Substitution analysis of an antibody Fv against an Eggerthellaceae toxin

The target was a toxin from Eggerthellaceae, or possibly one domain of it: MDDIIVHPHSLKHGLTKEDVAYAWNNFARKRPRGDDYWVALGFDGKGREVELVAAVLADGTLLLIHAKTPATKKFKKELGYGRR

Starting Fv, numbered sequentially along each chain: VH: QVQLVESGGGVVRPGRSLRLSCAASGFTKNNDGMNWVRQAPGKGLEWVAHINDDGSKKYYRDSVKGRFTISRDDSKNTLYLQMNSLRTEDTAVYYCARRYKEQPPGRYYAEKKVVWGLGTTVTVSS VL: DIVMTQSPLSLSVTPGEPASISCRSSQSVVKSYGLNFLDWYLQKPGHSPQLLIYLADTRASGVPDRFSGSGSGTEYTLKISRVEAEDVGVYYCMQILQHPLTFGQGTKLEIK

Computed backbone of the complex, before any changes:
């Protein structure tokens, strides 16, 4: 599991720091978004789907900047879910 | 205890090559992004190159592009810097630096830690 | 390239007194969600650098609380509330927003 630094901005949608870190460490699918971000779908400790965005800093630091539950349809489509 | 040890420095004439190594030990993970940073005698710190966690992306300062190649061998926990066409201005102590991932006790998240090696000296002179 | 400019370049402080070091970037080092991509390092004499502050204001593990960082955009400050003998060395700010990563020139802190 990759440990991630949790930025407070990722908590603005009511998830705790522990919830969002857990969801990142238990992601089902992850894709790059351009050169500077990762997008992922993870699960919190209650089995809820959590959409996640992490920033890749220029020194290689990985920083979680967005987490929200439930995951939106648009976000899941970006990860390749429901293509049909 | 985590440790980074650089090696491969030496004294060479301009135009020659050196290969630096950075051996990692004590880390629980082998695949972090890694950096080379150098410091000329009596001068400040200067970033040289970065390689990401799987080696798919490599970045260089302009003055070394085309001459230096960063690489990694995760099976040996080792970072490399191949330095070709060395110039006198490349004279410096070269450090490797790596993020040290560690969760605080009772937490699911990490604090930022960066581990630096002790450095290896490269001298390029006539 | 983002140029990082530190002031002062040298600082002589009586033990127990405060110190303040400024770092200015040639362009904003703020990225997504208002994050300030600026780290502070200390290089003690004869040693490799060590991280003090990351993301402008967060102390690294094991760093005494007399060290604090602040600022946003292009202006950043490292403060030491009460300088101790062990604080001597050269302090560097570094932007981590974009490649090439760039350091300030360094600020040498000495005890008077």
């Amino acid at each position: 599991m990759d440990d991630i630094i949790v930025h407070p901005h990722s908590l603005k949608h009511g998830l705790t720091k522990e919830d969002v870190a857990y969801a990142w460490n238990n992601f089902a699918r992850k894709r790059p978004r351009g050169d500077d971000y990762w997008v992922a779908l993870g699960f919190d400790g209650k089995g809820r789907e959590v959409e996640l965005v992490a920033a890749v800093l220029a020194d290689g630091t990985l920083l979680l900047i967005h987490a929200k539950t439930p995951a939106t349809k648009k976000f899941k489509k970006e990860l390749g879910y429901g293509r049909r | 205890q985590v440790q980074l040890v650089e090696s491969g420095g030496g004294v060479v004439r301009p135009g020659r090559s050196l290969r630096l190594s950075c051996a990692a030990s004590g880390f629980t993970k082998n695949n972090d992004g890694m950096n080379w940073v150098r410091q000329a005698p009596g001068k400040g710190l200067e970033w040289v190159a970065h390689i990401n966690d799987d080696g798919s992306k490599k970045y260089y300062r302009d003055s070394v592009k085309g001459r230096f190649t960063i690489s990694r061998d995760d099976s040996k926990n080792t970072l490399y810097l191949q330095m070709n066409s060395l110039r006198t201005e490349d004279t410096a102590v070269y450090y490797c630096a790596r993020r040290y991932k560690e969760q605080p006790p009772g937490r699911y998240y990490a604090e930022k830690k960066v581990v630096w090696g002790l450095g290896t000296t490269v001298t390029v002179s006539s | 390239d983002i140029v990082m400019t530190q002031s002062p370049l040298s600082l002589s402080v009586t033990p127990g007194e405060p110190a303040s070091i400024s770092c200015r970037s040639s362009q904003s080092v703020v990225k997504s969600y208002g994050l300030n991509f600026l780290d502070w390092y200390l290089q003690k004499p004869g040693h490799s650098p060590q991280l003090l502050i990351y993301l402008a204001d967060t102390r690294a593990s094991g760093v005494p609380d007399r060290f604090s960082g602040s600022g946003s955009g292009t202006e950043y400050t490292l403060k030491i509330s009460r300088v101790e003998a062990e604080d001597v060395g050269v302090y560097y700010c570094m932007q981590i927003l974009q490649h090439p990563l760039t350091f300030g020139q360094g600020t040498k802190l000495e005890i008077k």

All structures and binding outcomes described here were predicted by computation, and none was measured.

Against the target, the VH Lys101Leu variant was predicted to perform on par with the starting Fv, which remained the template. The CDR-H3 lysine had only grazed target Asp2 and Asp3, whereas leucine lay against target Ile5. VL Ile96 and VL Leu101 lost packing at the target Ala58–Asp59 loop, which may have offset that gain.

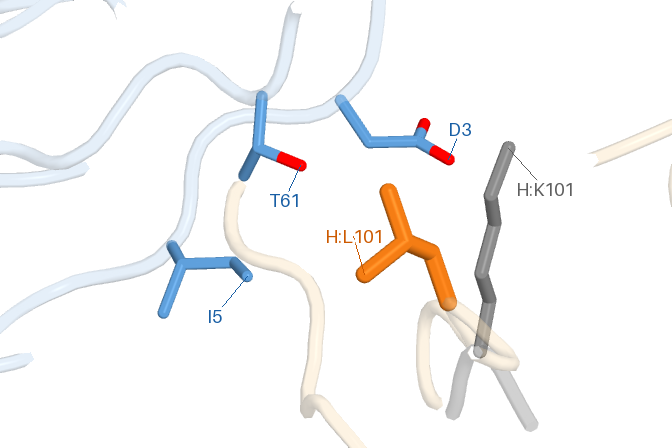
VH Lys101Leu near target Asp3, Ile5 and Thr61 (blue), with the old binder overlaid on the new pose, the old side chain gray and the new one orange. Throughout, dashed lines are the polar contacts of just the one model drawn; only those that persist from model to model count as bonds in the text.

When VH Lys29Arg was applied, predicted binding persisted unchanged, and the template was kept. Arginine preserved the salt bridge from CDR-H1 to target Asp2 but lacked the lysine's hydrogen bond to the target Met1 backbone, suggesting that this bond contributed little.

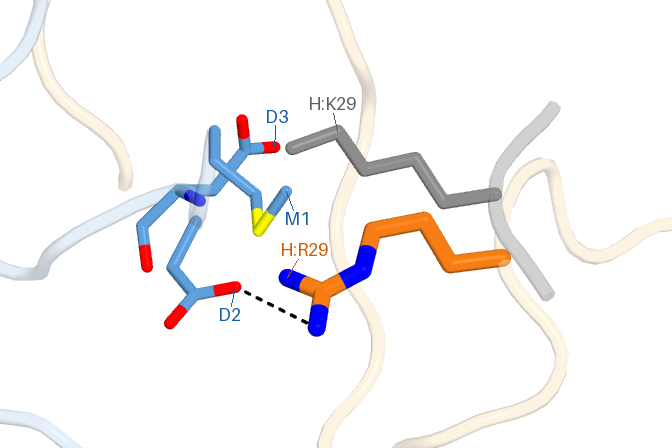
VH Lys29Arg beside target Met1, Asp2 and Asp3.

Carrying VH Arg99Leu, the Fv was predicted to bind better and became the template. The CDR-H3 arginine had rested against target Thr61, while leucine met Asp59 and Gly60 of the target. Elsewhere, VL Tyr33 gained a backbone hydrogen bond with target His9, and VL Lys31 lost its salt bridge to target Asp36. Because arginine had formed no salt bridge with the target, leucine plausibly supplied packing without the cost of burying a charge.

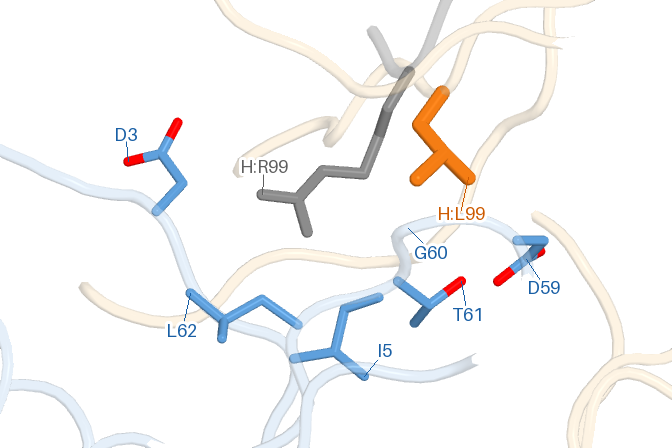
VH Arg99Leu with target Asp59, Gly60, Thr61 and Leu62.

Incorporating VH Lys29Tyr reduced predicted affinity, and the substitution was dropped. In this template the lysine lightly touched target Met1 and Asp3, but tyrosine found no lasting contact. The VL Tyr33 hydrogen bond to target His9 disappeared, although the VL Lys31 salt bridge returned. Since arginine had been tolerated, a positive charge may suit this position near the target's acidic N-terminal segment.

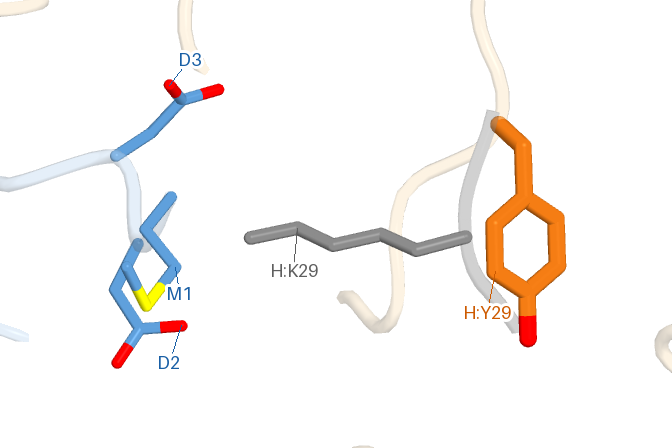
VH Lys29Tyr beside target Met1, Asp2 and Asp3.

The VL Leu35Ala variant outperformed the template in the predictions and replaced it. Leucine in CDR-L1 had contacted target His7 and Ile65. Alanine retained only the histidine contact, and VL Tyr33 lost its packing with target Tyr37. These losses do not explain the improvement, although a smaller side chain may have eased crowding.

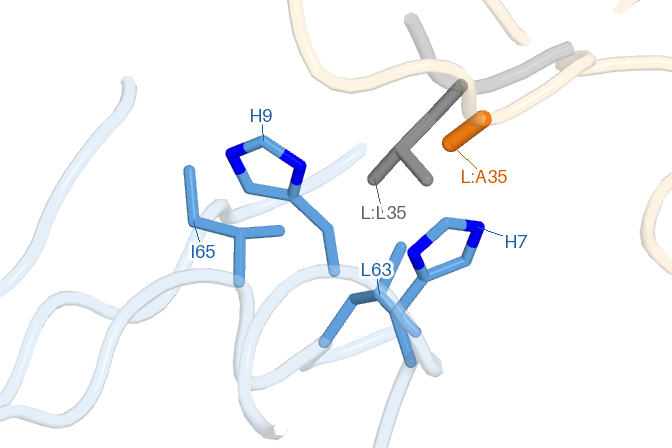
VL Leu35Ala among target His7, His9, Leu63 and Ile65.

With VH Tyr109Asp applied, binding was expected to stay about the same, and the template stood. The CDR-H3 tyrosine had leaned on Lys17 in a target helix, whereas aspartate formed a salt bridge with that lysine and touched target Val6. VH Ala110 gained packing with target Ile4, but VH Tyr108 lost its backbone hydrogen bond with target Asn25, so the changes may have cancelled.

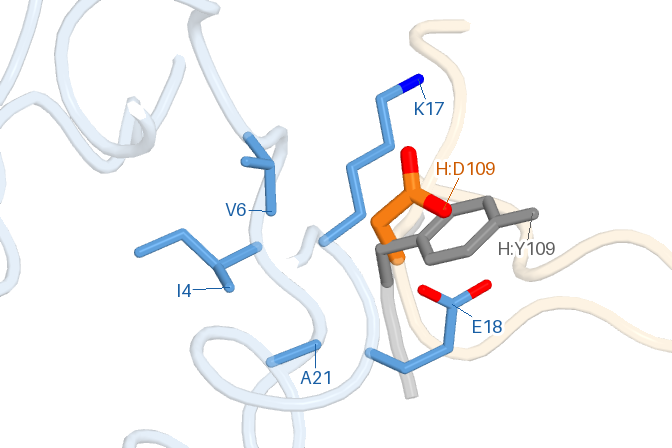
VH Tyr109Asp with target Val6, Lys17, Glu18 and Ala21.

Carrying VL Ile96Tyr, the Fv was predicted to bind like the template, which was retained. Both CDR-L3 residues sat against target Leu57 and Asp59 and shared a main-chain hydrogen bond with target Ala58. Such a bond needs no particular side chain, which may explain the tolerance.

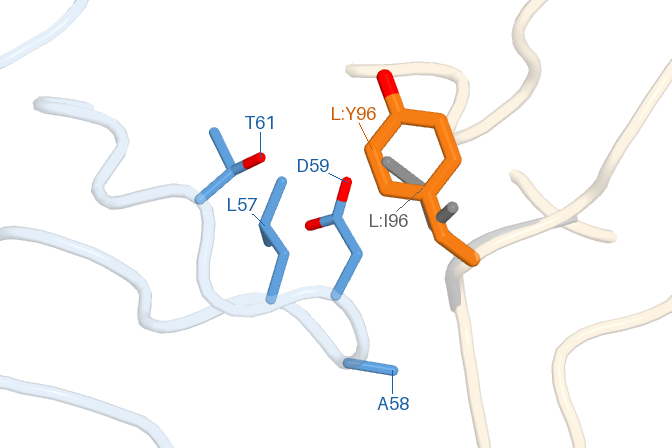
VL Ile96Tyr near target Leu57, Ala58 and Asp59.

Incorporating VL Tyr33Lys lowered computed affinity, and the variant was set aside. The CDR-L1 tyrosine had fitted against target His9 and Ile65 and made a backbone hydrogen bond with the histidine, which lysine merely brushed. A restored salt bridge between VL Lys31 and target Asp36 apparently could not compensate for the missing ring.

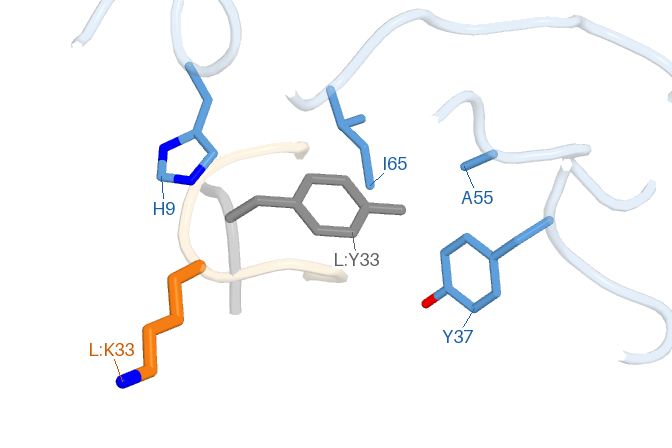
VL Tyr33Lys with target His9, Tyr37, Ala55 and Ile65.

Against the target, the VL Lys31Asp variant was predicted to perform worse than the template and was not kept. Lysine in CDR-L1 had skimmed target Tyr37, and aspartate skimmed target Tyr37 and Ile65. VH Lys101 gained a hydrogen bond to the target Asp3 backbone and VL Tyr33 regained target Tyr37, so the contacts do not account for the decline. One possibility is repulsion from target Asp36, the partner of VL Lys31 in several earlier models.

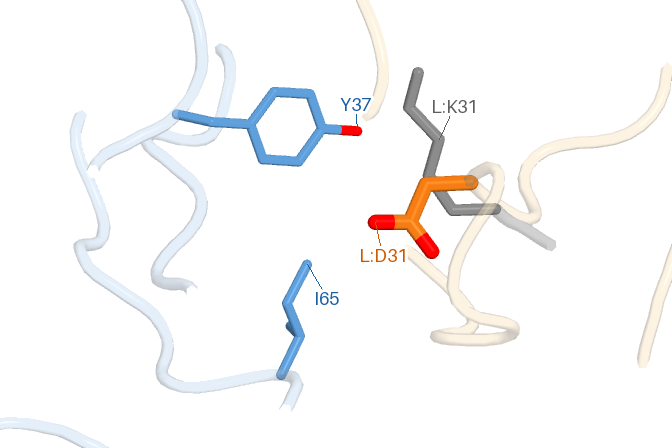
VL Lys31Asp near target Tyr37 and Ile65.

When VL Tyr33Arg was applied, modelled binding weakened, and tyrosine was retained. Like lysine, arginine gave up the packing and backbone hydrogen bond and scarcely reached target His9. VL Phe37 gained contact with target Leu63, while VH Leu99 lost target Thr61. Together, the two variants suggested that the target surface at His9 and Ile65 prefers an aromatic ring to a flexible cation.

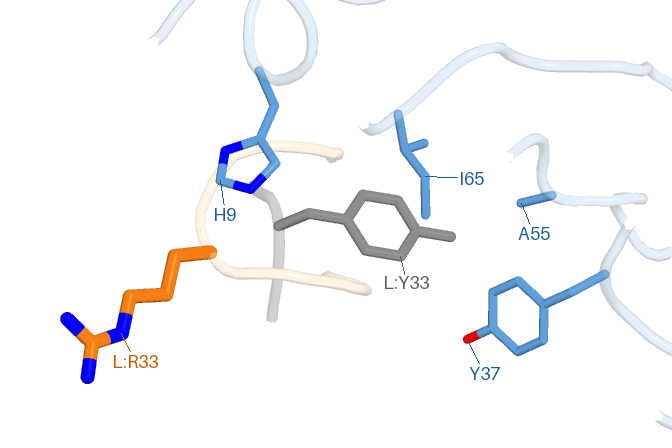
VL Tyr33Arg with target His9, Tyr37, Ala55 and Ile65.

Carrying VH Lys101Leu, now on the template containing VH Leu99 and VL Ala35, the Fv was predicted to bind better, and this variant became the template. Lysine had contacted only target Asp3, whereas leucine also reached the hydrophobic Ile5 and Leu62 of the target. In addition, VH Gln103 gained a hydrogen bond to target Asp3, VH Ala110 met target Ile4, and VL Tyr54 met target Ile5. The same substitution had been neutral in the starting Fv, so its benefit probably depended on one or both of the intervening changes.

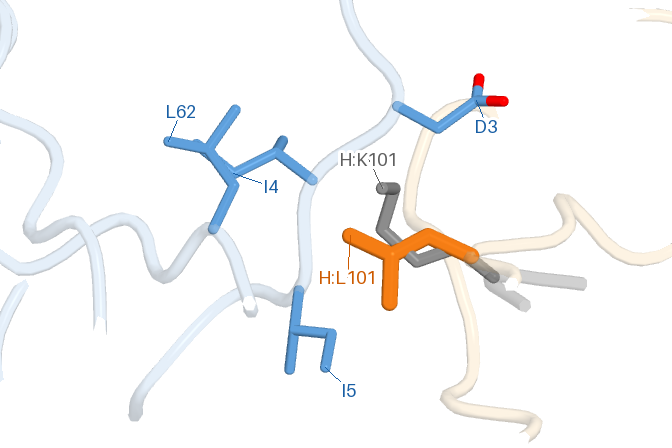
VH Lys101Leu among target Asp3, Ile4, Ile5 and Leu62.

Incorporating VH Gln103Arg did not appreciably alter predicted affinity, and glutamine stayed. This CDR-H3 residue exchanged hydrogen bonds to target Asp3 and Asn25 for a salt bridge to the same aspartate, against which it still lay. The two polar arrangements appeared roughly equivalent.

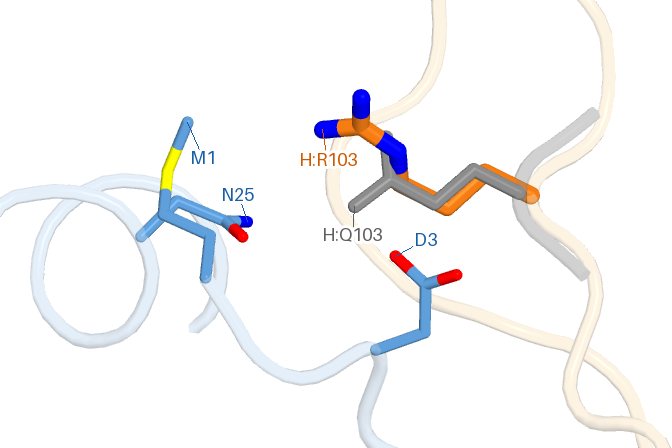
VH Gln103Arg near target Met1, Asp3 and Asn25.

The VH Ala110Leu variant was predicted to perform far worse than the template and was discarded. The CDR-H3 alanine had nestled against target Asp3 and Ile4, with a main-chain hydrogen bond to the latter. Leucine kept only the aspartate contact. Hydrogen bonds from VH Gln103 to target Asp3 and from VH Tyr108 to target Asn25 also vanished, as did packing between VH Leu101 and target Leu62. New contacts formed at target Glu18 and Leu63, but the added bulk probably pried the paired backbones apart and displaced the CDR.

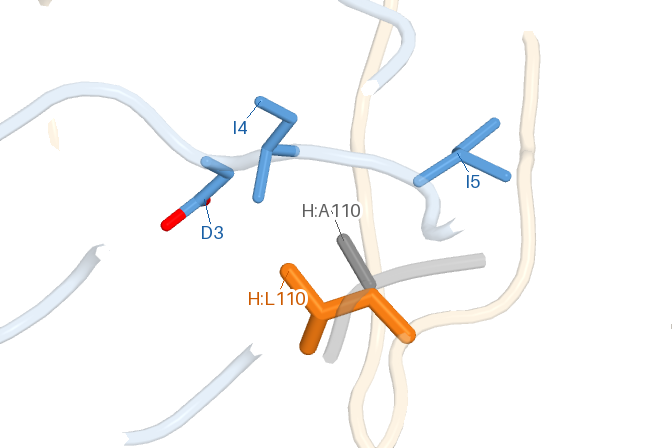
VH Ala110Leu beside target Asp3, Ile4 and Ile5.

When VL Phe37Leu was applied, computed binding held steady, leaving the template unchanged. Either CDR-L1 side chain covered Leu57 on a target strand, and VL Tyr33 picked up target Ala55. Hydrophobic contact seemed sufficient here without an aromatic ring.

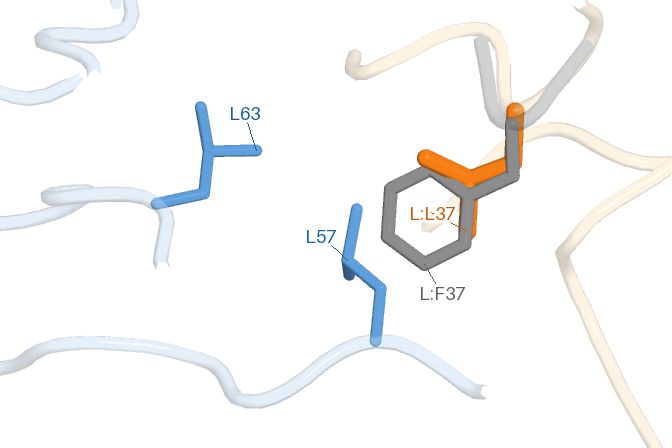
VL Phe37Leu with target Leu57 and Leu63.

Carrying VH His50Tyr, the Fv was expected to bind much like the template, and the substitution was not adopted. Both rings at this CDR-H2 position abutted target Asp59, and the tyrosine hydroxyl added no bond to the target.

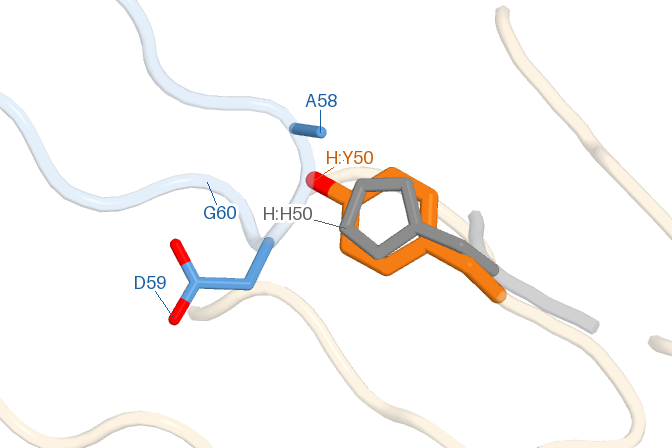
VH His50Tyr near target Ala58, Asp59 and Gly60.

Incorporating VL Leu101Phe left predicted affinity about the same, so leucine remained. Phenylalanine preserved the CDR-L3 contacts with target Ala58 and Asp59, and VL Tyr33 gained target Ala55. The VH Lys57 salt bridge to target Asp35, the VH Leu101 contact with target Leu62 and the VH Lys112 hydrogen bond to target Thr61 were lost without an evident net penalty.

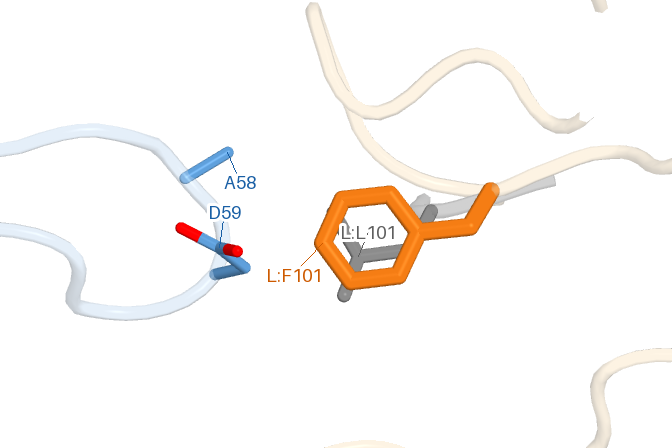
VL Leu101Phe beside target Ala58 and Asp59.

Against the target, the VL His99Thr variant was predicted to match the template and was not carried forward. Histidine in CDR-L3 had lain against target Ala58 and hydrogen-bonded to its backbone, while threonine made only glancing contact. Those interactions therefore seemed dispensable.

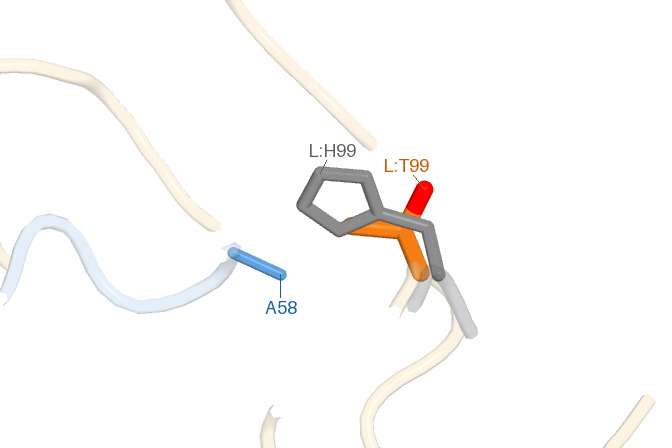
VL His99Thr next to target Ala58.

When VL Tyr54Trp was applied, predicted binding weakened, and the template was kept. Both rings at this framework position contacted target Ile5, but VH Tyr108 lost its packing with target Asn25. The larger indole may have nudged CDR-H3, although the local contacts offered no clear explanation.

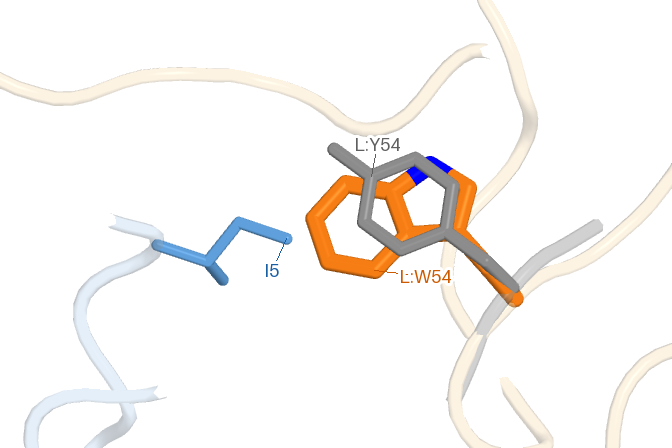
VL Tyr54Trp next to target Ile5.

The best design overall carried VH Arg99Leu/Lys101Leu and VL Leu35Ala. It was predicted to bind far better than the starting Fv, and its interface was modelled with confidence.

Final Fv: VH: QVQLVESGGGVVRPGRSLRLSCAASGFTKNNDGMNWVRQAPGKGLEWVAHINDDGSKKYYRDSVKGRFTISRDDSKNTLYLQMNSLRTEDTAVYYCARLYLEQPPGRYYAEKKVVWGLGTTVTVSS VL: DIVMTQSPLSLSVTPGEPASISCRSSQSVVKSYGANFLDWYLQKPGHSPQLLIYLADTRASGVPDRFSGSGSGTEYTLKISRVEAEDVGVYYCMQILQHPLTFGQGTKLEIK

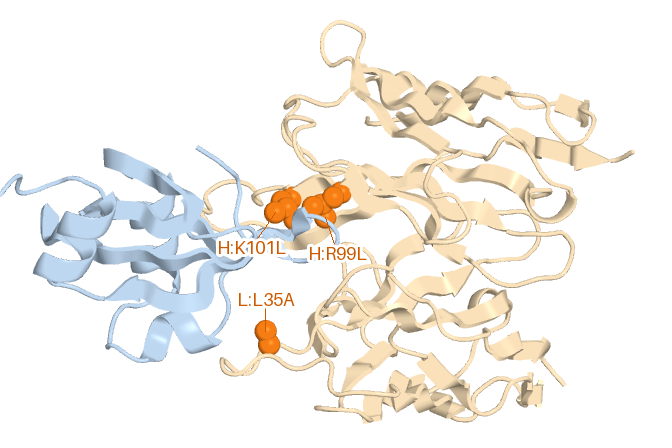
The final complex, with the target pale blue, the Fv pale orange and the side chains that differ from the start as orange spheres.

Taken together, the predictions favored a CDR-H3 fitted closely to target Asp3–Ile5 and Gly60–Leu62, with leucine in place of a cation at VH 99 and, in the improved template, at VH 101. They also favored a small residue at VH 110, where the backbone paired with target Ile4. In CDR-L1 they preferred tyrosine at VL 33, against target His9 and Ile65, and alanine over leucine at VL 35. Around these positions, VH Arg107, Tyr108 and Tyr109 lined the target helix, while VH Lys112 and VL Ile96 engaged target Asp59 and its neighbors.

The substitutions tried at VH 50, 103 and 109 and at VL 37, 96, 99 and 101 were tolerated without predicted benefit, and either lysine or arginine served at VH 29. The predictions argued most strongly against bulk at VH 110, and also against a cation at VL 33, aspartate at VL 31, tyrosine at VH 29 and tryptophan at VL 54.